# Reading a Nanobody Interface on a GCN5-Related N-Acetyltransferase, One Swap at a Time

How do you hold a surface that is greasy in one place and charged in the next? That is the problem posed by our target, a GCN5-related N-acetyltransferase from Tistrella mobilis (the sequence may be one domain of it). Enzymes of this family transfer acetyl groups from acetyl-CoA. The target's Leu6, Val11, Leu39 and Ile43 offer an oily patch. Around it lie the acids Asp42, Asp49 and Glu75, and the bases Arg52 and Arg53.

The binder is a nanobody, which reaches its target mainly through three loops, CDR1 to CDR3. Nothing here has been made or tested in a laboratory: structures and outcomes alike are computed.

Target: MLAGRLDGRLVASVMAGHDGHRGWLYYVAVDPTCRQQGLGTDIVTAGEDWLRRHGVRKVLLMIRETNTAVKAFYEKVGYQAVPRVVMEKWVSGETGHTNEPA

Starting binder: QVQLVESGGGLVQAGGSLRLSCAASGFTVSTNAMRWYRQAPGKEREWVAAIYRTVGFTYYADSVKGRFTISRDNAKNTVYLQMNSLKPEDTAVYYCNVNILIGPGYTEEYWGQGTQVTVSA

The two are predicted to dock like this:
Amino acid sequence: MLAGRLDGRLVASVMAGHDGHRGWLYYVAVDPTCRQQGLGTDIVTAGEDWLRRHGVRKVLLMIRETNTAVKAFYEKVGYQAVPRVVMEKWVSGETGHTNEPA
Amino acid sequence: QVQLVESGGGLVQAGGSLRLSCAASGFTVSTNAMRWYRQAPGKEREWVAAIYRTVGFTYYADSVKGRFTISRDNAKNTVYLQMNSLKPEDTAVYYCNVNILIGPGYTEEYWGQGTQVTVSA
């Protein structure tokens, strides 16, 4: 996990993972009380650089299809949407969390 | 045409200080992530420091934390690397680096020519 700090205060974070070939961003968090614009852009770019230093050339992430605001954010940062089928299976129970729409 | 021109390298004794400059043209440093790398003879190029575009988060390689500071002057379109408490192992050619978005999903990487830093014992 990478942390973004202003005057020692944690204001953003990103979780990234890789297999030495492809990288993924999992959790991007920005302090909702912070009014500095561009925190999301900067922490995502820092996550990308961390992945690059580990040999990654392409960075991937997943967004709910209906989340147009998050999609627009990543497009502004330079990502493109690509058609993919995502397959999932619950292999350890979270009883009651079964209705993710397609 | 994107250009990065490093300057400020030289010969310095251990414990000394230098400030490197990276003058940028063809793009704006305040809207791009800017990075310093270095390459010692016979070694791979290694990342040293980065400053990110909007709020200016800074990150450093462990080997230079507390000794080096990356900064920028947006009016001069220039990035700096202040190097203090220099050690012989800091001897390298130092390069400025940027990735610029050129289309959806695509970036292009640019490097300067490098500036030599030599730290004598």
């Amino acid at each position: 996990m990478l942390a973004g700090r202003l005057d020692g205060r944690l204001v953003a974070s990103v979780m990234a993972g890789h297999d030495g070939h492809r990288g993924w961003l999992y959790y991007v968090a920005v302090d909702p009380t912070c009014r500095q614009q561009g925190l999301g852009t900067d922490i995502v770019t820092a996550g990308e650089d961390w992945l690059r230093r580990h040999g990654v050339r392409k960075v991937l992430l997943m967004i709910r299809e209906t989340n147009t605001a998050v999609k627009a954010f990543y497009e502004k940062v330079g990502y493109q949407a690509v058609p993919r089928v995502v397959m999932e299976k619950w292999v350890s129970g979270e009883t009651g969390h079964t209705n993710e729409p397609a | 045409q994107v250009q990065l021109v490093e300057s400020g390298g030289g010969l310095v004794q251990a414990g000394g200080s230098l400030r490197l400059s990276c003058a940028a043209s063809g793009f704006t440093v305040s809207t791009n992530a800017m990075r310093w790398y270095r390459q010692a003879p016979g070694k791979e190029r290694e990342w040293v420091a980065a400053i990110y575009r909007t709020v200016g988060f800074t990150y450093y390689a462990d080997s230079v934390k507390g000794r080096f500071t990356i900064s920028r002057d947006n009016a001069k379109n220039t990035v700096y690397l202040q190097m203090n408490s220099l050690k012989p192992e800091d001897t390298a050619v130092y390069y400025c680096n940027v990735n610029i978005l050129i289309g959806p999903g695509y970036t292009e990487e640019y490097w300067g020519q490098g500036t030599q830093v030599t730290v004598s014992a």

Residues are numbered sequentially along each chain, not by an antibody scheme. Each mutant is compared with the parent sequence, the best design so far. A mutant predicted to be better becomes the new parent; otherwise its swaps are dropped. Try to guess each answer before reading on.

## 1. R35F

Binder Arg35, in CDR1, rests against target Asp49 and forms a salt bridge with it, although target Arg52 brings a like charge close by. R35F puts an uncharged aromatic ring there. Does that make a better binder?

No, a far worse one is predicted. The model finds no docking it trusts, so there are no new contacts to read. Phenylalanine probably fails because it has nothing polar to offer Asp49.

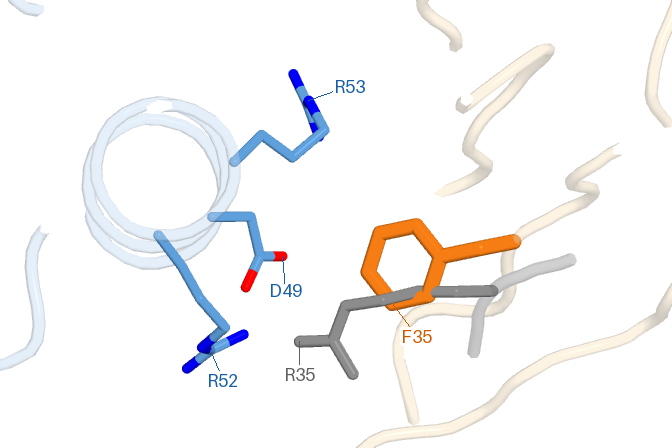
Close-up of R35F, with the old side chain in gray, the new one in orange and target residues Asp49, Arg52 and Arg53 in blue. These views use one predicted model apiece and draw its polar contacts as dashes; the description keeps to bonds found in a majority of the models.

## 2. F57Y

Binder Phe57, in CDR2, lies in the oily patch, touching target Gly4, Arg5, Leu6, Val11, Ala12, Leu39, Asp42 and Ile43. F57Y keeps the ring and adds a hydroxyl. How does the mutant compare with the parent sequence?

It probably underperforms by a wide margin, with no trustworthy docking predicted. The likely reason is that the added polar group is unwelcome in such greasy surroundings.

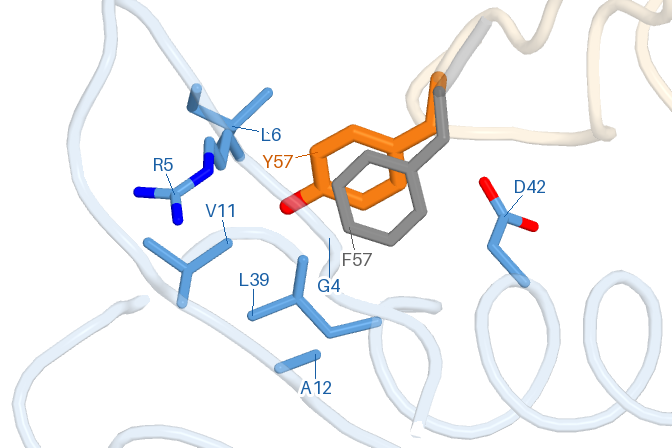
Close-up of F57Y laid onto the earlier design's pose, with target residues including Gly4, Leu6, Val11 and Leu39.

## 3. A33V + Y59R + L101I

Three binder residues change together. Ala33 (CDR1) makes only slight contact with target Thr45. Tyr59 (CDR2) sits against Ala46, and its side chain hydrogen-bonds to the backbone of Ala3. Leu101 (CDR3) rests on Gly78. Does the trio reduce binding?

Yes, the prediction is a large reduction, and the modelled complex is not reliable enough to show new contacts. Y59R trades an aromatic ring for a charge, which may hurt, but nothing here separates the three swaps.

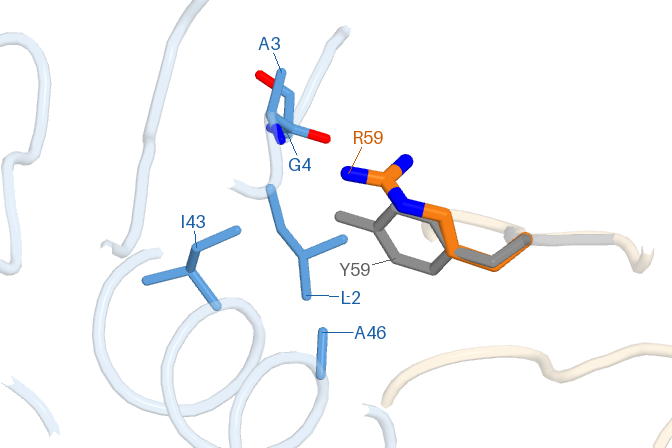
Close-up of Y59R laid onto the earlier design's pose, with target residues Leu2, Ala3, Gly4, Ile43 and Ala46.

## 4. Y52Q + R53S + T54P

This mutant rewrites a stretch of CDR2. Binder Tyr52 touches target Asp42, Thr45, Ala46 and Asp49, with a hydrogen bond to Asp49. Arg53 touches Thr41 and Thr54 touches Gly38, and the backbone of each hydrogen-bonds to Asp42. Is this a better binder?

No, it is predicted to be much worse, again without a believable docked structure. Y52Q removes an aromatic ring from a well-used contact, a plausible part of the damage, though the blame can't be divided.

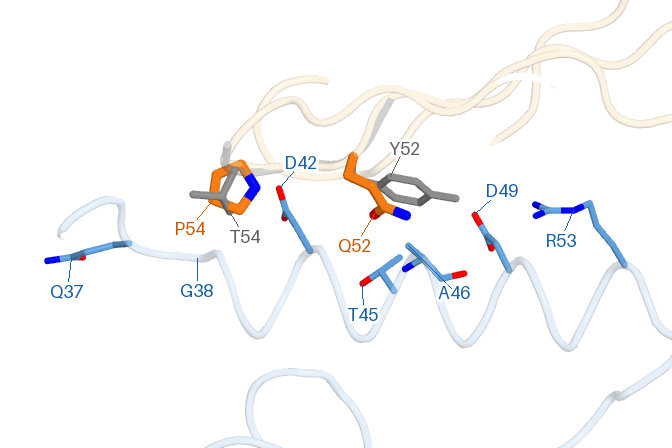
Close-up of Y52Q and T54P laid onto the earlier design's pose, with target residues including Asp42, Thr45, Ala46 and Asp49.

## 5. Y52S + R53E + G105F

Tyr52 and Arg53 change again, with the contacts just described. The third swap is in CDR3, where Gly105 pairs backbone to backbone with target Gly78. How does this mutant compare with the parent sequence?

It probably falls far short, and the model can't place it with confidence. R53E may add repulsion, since it brings a negative charge to a residue that neighbors target Asp42. Still, the three swaps are not separated.

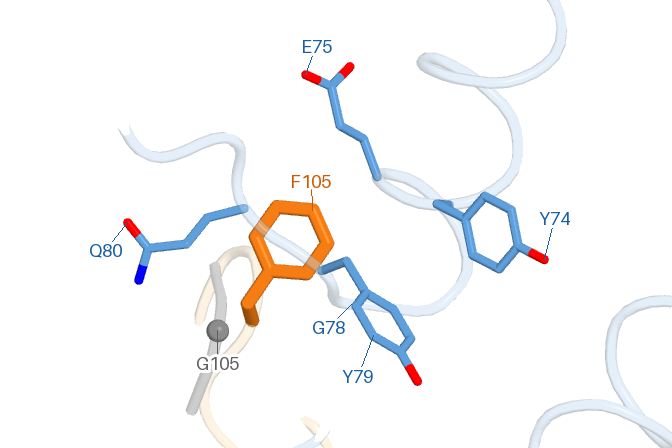
Close-up of G105F laid onto the earlier design's pose, with target residues Tyr74, Glu75, Gly78, Tyr79 and Gln80.

## 6. L101R + G105F + Y106F

All three swaps fall in CDR3. Leu101 rests on target Gly78, Gly105 makes its backbone pairing with Gly78, and Tyr106 only grazes Gly78 and Gln80. Does this combination reduce binding?

No, predicted binding holds at about the same level. Arg101 now hydrogen-bonds to the backbone of target Lys76, and Phe105 rests on Gln80, while Phe106 has no lasting contact. Elsewhere, Val55 reaches Leu6 and Tyr59 reaches Leu2 and Ala3, but Arg53, Asn99 and Pro104 lose hydrogen bonds to Asp42, Arg52 and Gln80. Gains and losses plausibly cancel. The parent stays as it was.

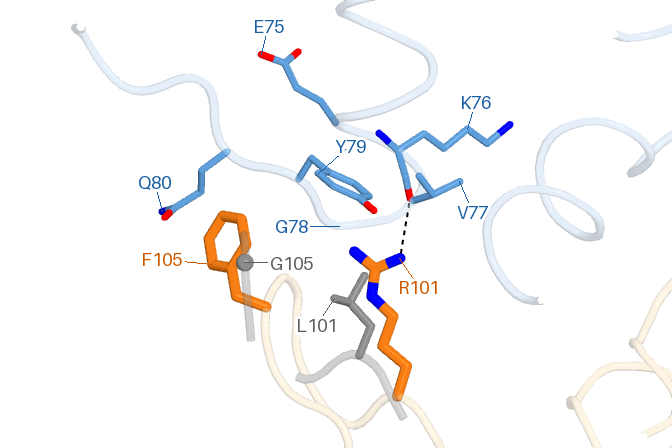
Close-up of L101R and G105F, with target residues Glu75, Lys76, Val77, Gly78, Tyr79 and Gln80.

## 7. Y52W

Now Tyr52 changes alone. It touches target Asp42, Thr45, Ala46 and Asp49, and hydrogen-bonds to Asp49. Does a larger aromatic make a better binder?

No, a far worse one is predicted, with no dependable docking. Keeping an aromatic ring is evidently not enough for the model. Tryptophan's extra bulk may not fit here.

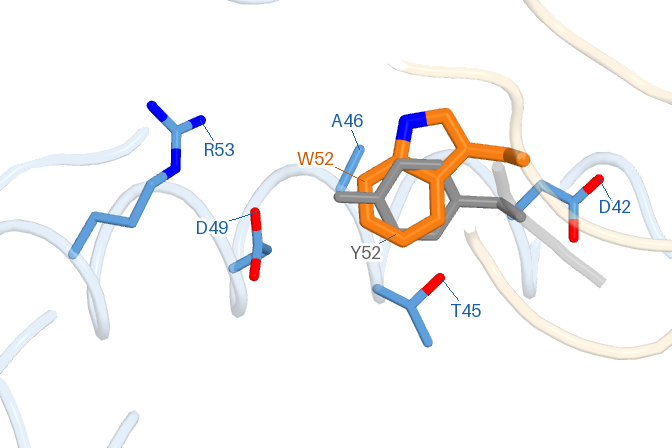
Close-up of Y52W, with target residues Asp42, Thr45, Ala46, Asp49 and Arg53.

## 8. Y52I + Y59S + P104Q

Two CDR2 tyrosines change along with Pro104 in CDR3. Tyr52 has the contacts above, Tyr59 touches target Ala46 and the backbone of Ala3, and Pro104's backbone hydrogen-bonds to Gln80. How does the mutant measure up to the parent sequence?

It probably does far worse, and no convincing complex is modelled. Two aromatic rings disappear at once, which likely costs contact area, but the share owed to each swap is unknown.

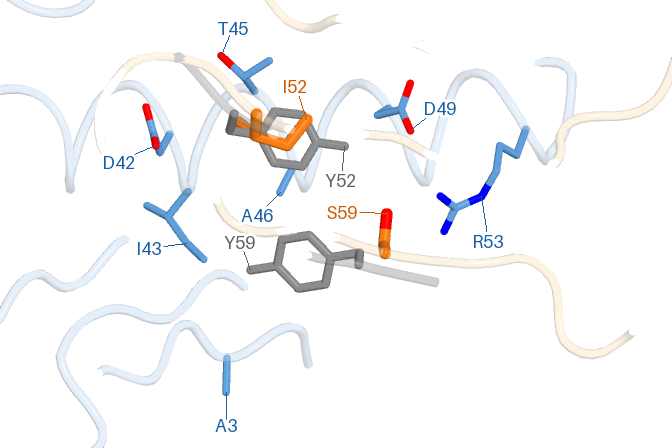
Close-up of Y52I and Y59S, with target residues including Ala3, Asp42, Ala46 and Asp49.

## 9. F57V

Phe57 returns, still buried among target residues from Gly4 to Ile43. F57V keeps the side chain greasy but makes it smaller. Does that reduce binding?

Yes, severely, according to the prediction, and the docking is lost from view. Valine is probably too small to cover the oily patch that phenylalanine fills.

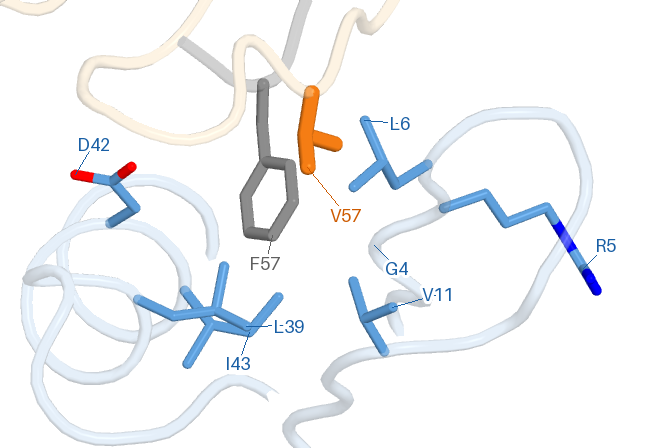
Close-up of F57V, with target residues Gly4, Arg5, Leu6, Val11, Leu39, Asp42 and Ile43.

## 10. G103L

Binder Gly103, in CDR3, only just reaches target Gly78. G103L adds a greasy side chain. Is the mutant a better binder?

No, it is predicted to be no different. Leu103 finds no lasting contact with the target, which fits the flat result.

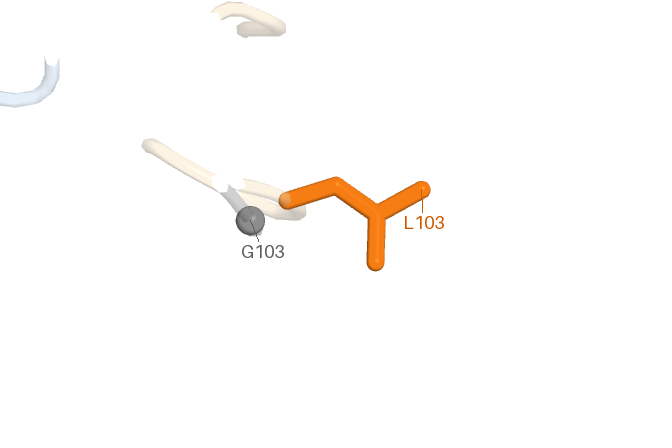
Close-up of G103L, where no target residue is close enough to be drawn.

## 11. G103R

The same glycine now becomes arginine, long and positively charged. How does G103R compare with the parent sequence?

It probably outperforms it, so G103R joins the parent sequence. Yet Arg103 has no lasting contact with the target either, so the contacts don't explain the gain.

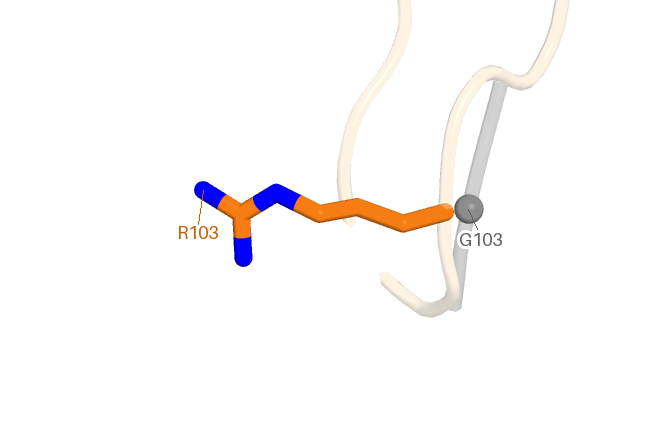
Close-up of G103R, where no target residue is close enough to be drawn.

## 12. N99D

Binder Asn99, in CDR3, hydrogen-bonds to target Arg52. N99D offers that arginine a negative charge instead. Does the swap reduce binding?

Yes, a reduction is predicted. Asp99 does form a salt bridge with Arg52, but it also sits near Asp49, and repulsion between the two acids may outweigh the gain. The backbone hydrogen bonds from Arg53 to Asp42 and from Pro104 to Gln80 disappear too.

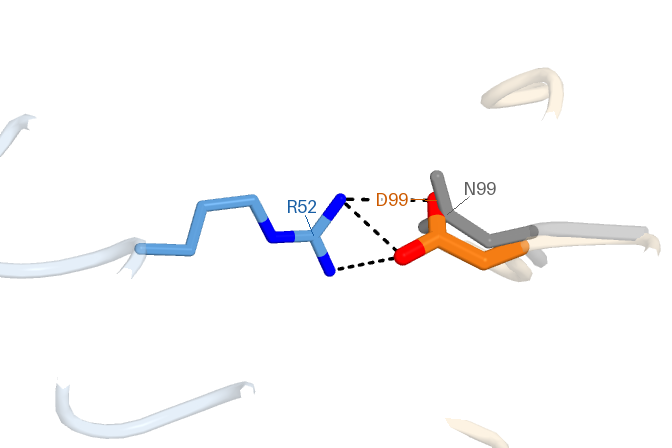
Close-up of N99D, with target residue Arg52.

## 13. R35Y

Position 35 comes up again. Arg35 still has its salt bridge with target Asp49 and its like-charged neighbor Arg52. R35Y brings a ring with a hydroxyl. Does it make a better binder?

Yes, the prediction says it does, and R35Y joins G103R in the parent sequence. Tyr35 rests against Asp49 and hydrogen-bonds to it, a polar link that phenylalanine could not make. Thr54 gains Leu6, while Tyr52, Arg53 and Val55 lose contacts with Asp49, Thr41 and Leu39.

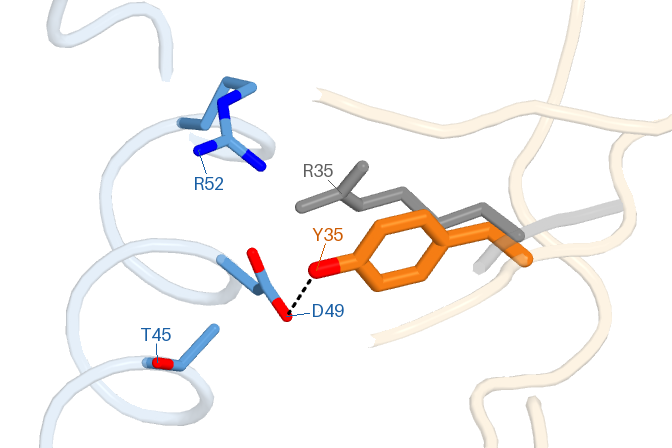
Close-up of R35Y, with target residues Thr45, Asp49 and Arg52.

## 14. V55A

In the current parent, binder Val55 (CDR2) has only a light touch on target Leu6. V55A trims it. How does the mutant compare?

It probably matches the parent sequence, which is kept. Ala55 has the same light touch on Leu6, so little seems to depend on the lost bulk.

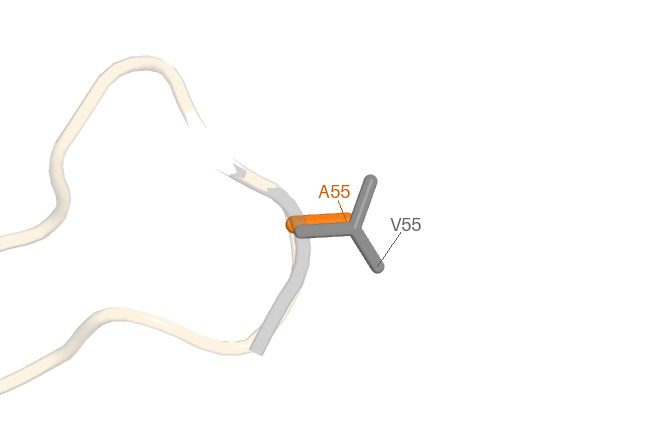
Close-up of V55A, where no target residue is close enough to be drawn.

## 15. R53D

Binder Arg53 now contacts the target only through its backbone, which hydrogen-bonds to Asp42. R53D reverses the side chain's charge. Does this reduce binding?

Yes, by a large margin in the prediction. Asp53 sits near Asp42, and the two negative charges likely repel. New contacts from Tyr52, Thr54 and Val55 to Asp49, Gly38 and Leu39 don't rescue it.

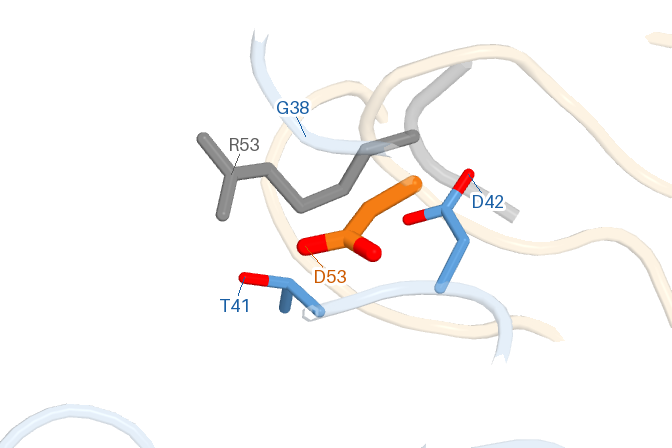
Close-up of R53D, with target residues Gly38, Thr41 and Asp42.

## 16. F57W

Phe57 now touches target Gly4, Leu6, Leu39, Asp42 and Ile43. F57W tries the largest aromatic. Is it a better binder?

No, a worse one is predicted, though this time the docking can be read. Trp57 keeps most of those contacts and hydrogen-bonds to the backbone of Arg5, but it loses Leu6. Its size may be shifting the neighbors: Arg53 gives up its backbone hydrogen bond to Asp42.

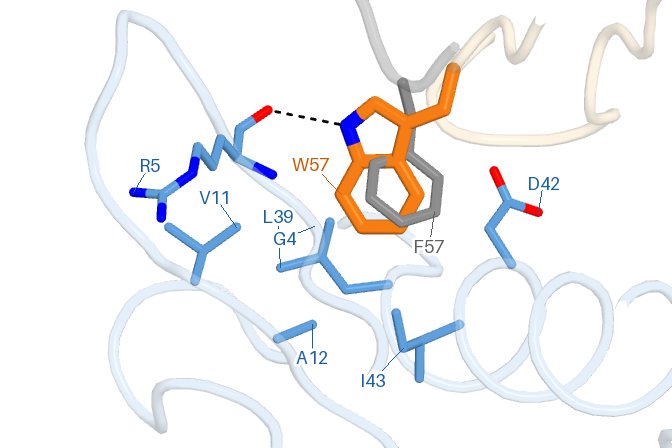
Close-up of F57W, with target residues Gly4, Arg5, Val11, Ala12, Leu39, Asp42 and Ile43.

## 17. Y35R + V55A + P104R

Tyr35, which hydrogen-bonds to target Asp49, goes back to arginine. Val55, with its light touch on Leu6, becomes alanine. Pro104, whose backbone hydrogen-bonds to Gln80, becomes arginine. How does the trio compare with the parent sequence?

It probably outperforms it, and all three swaps are carried forward alongside G103R. Arg35 regains its salt bridge with Asp49, and Ala55 changes little. Arg104 rests on Glu75, Tyr79 and Gln80 and forms a salt bridge with Glu75. That opposite-charge pairing may well help, but P104R is never tried alone.

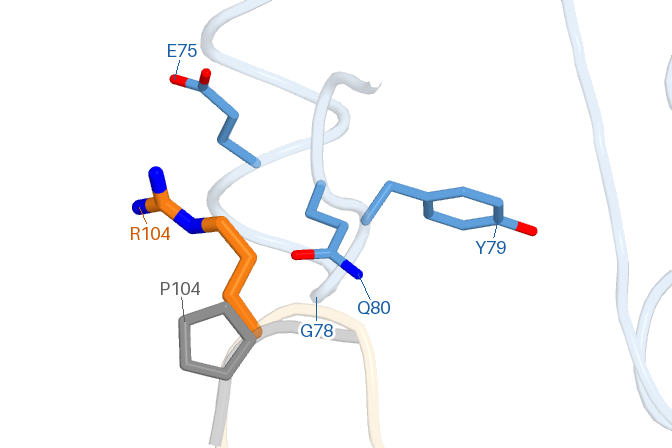
Close-up of P104R, with target residues Glu75, Gly78, Tyr79 and Gln80.

## 18. A55S

Ala55 lightly touches target Leu6. A55S adds a small hydroxyl, with Asp42 nearby. Does it reduce binding?

Yes, greatly, the model predicts. This is surprising, because Ser55 rests on Asp42 and hydrogen-bonds to it through both side chain and backbone. Thr54 loses Leu39, but the contacts as a whole don't explain so large a drop.

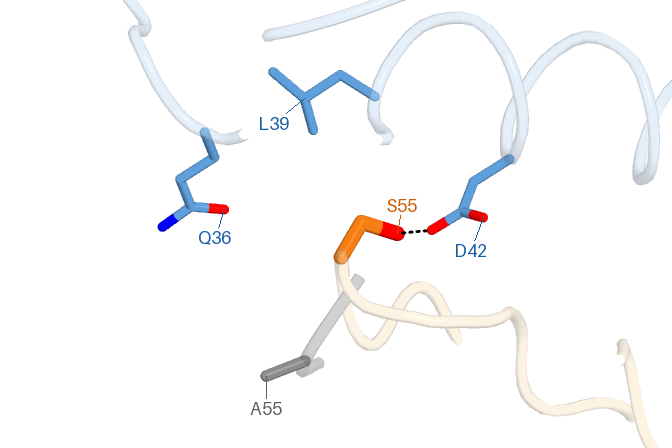
Close-up of A55S with the old binder laid onto the new pose, showing target residues Gln36, Leu39 and Asp42.

## The best design

The parent after mutant 17 remains the best. It differs from the start by V55A, G103R and P104R, and is predicted to be far better.

Final binder: QVQLVESGGGLVQAGGSLRLSCAASGFTVSTNAMRWYRQAPGKEREWVAAIYRTAGFTYYADSVKGRFTISRDNAKNTVYLQMNSLKPEDTAVYYCNVNILIRRGYTEEYWGQGTQVTVSA

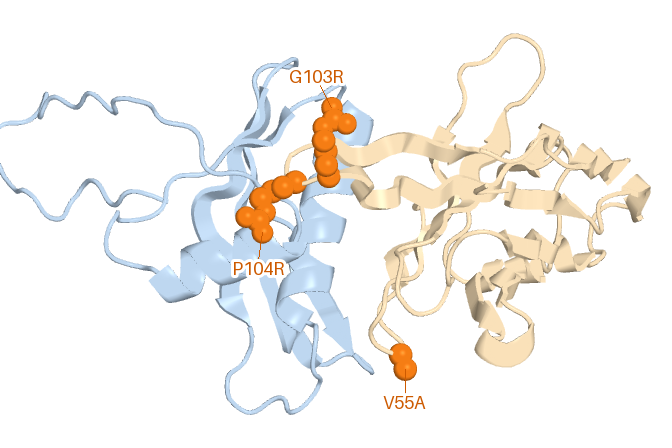
The whole final complex, with the target in pale blue, the binder in pale orange and the side chains that differ from the start as orange spheres.

## What this target wants from a binder

The predictions favor phenylalanine at binder position 57, against the target's oily patch. Tyrosine, valine and tryptophan all do worse there, so the side chain should be greasy, aromatic and no larger than phenylalanine.

Position 35 needs a polar partner for target Asp49. Arginine and tyrosine both serve, while phenylalanine does not. Tyr52 also reaches Asp49 and looks hard to replace: tryptophan fails alone, and smaller residues fail in company. Tyr59 is worth keeping, though it was only ever changed alongside other residues.

Near target Asp42 and Asp49, avoid adding acids to the binder, as R53D and N99D suggest. At position 55, small and nonpolar is the safer choice: alanine matches valine, while serine is predicted to do badly for reasons the contacts leave open.

In CDR3, arginine at 104 can pair with target Glu75, a promising feature whose separate worth is untested. Arginine at 103 is favored over glycine, and leucine is not, but no contact shows why.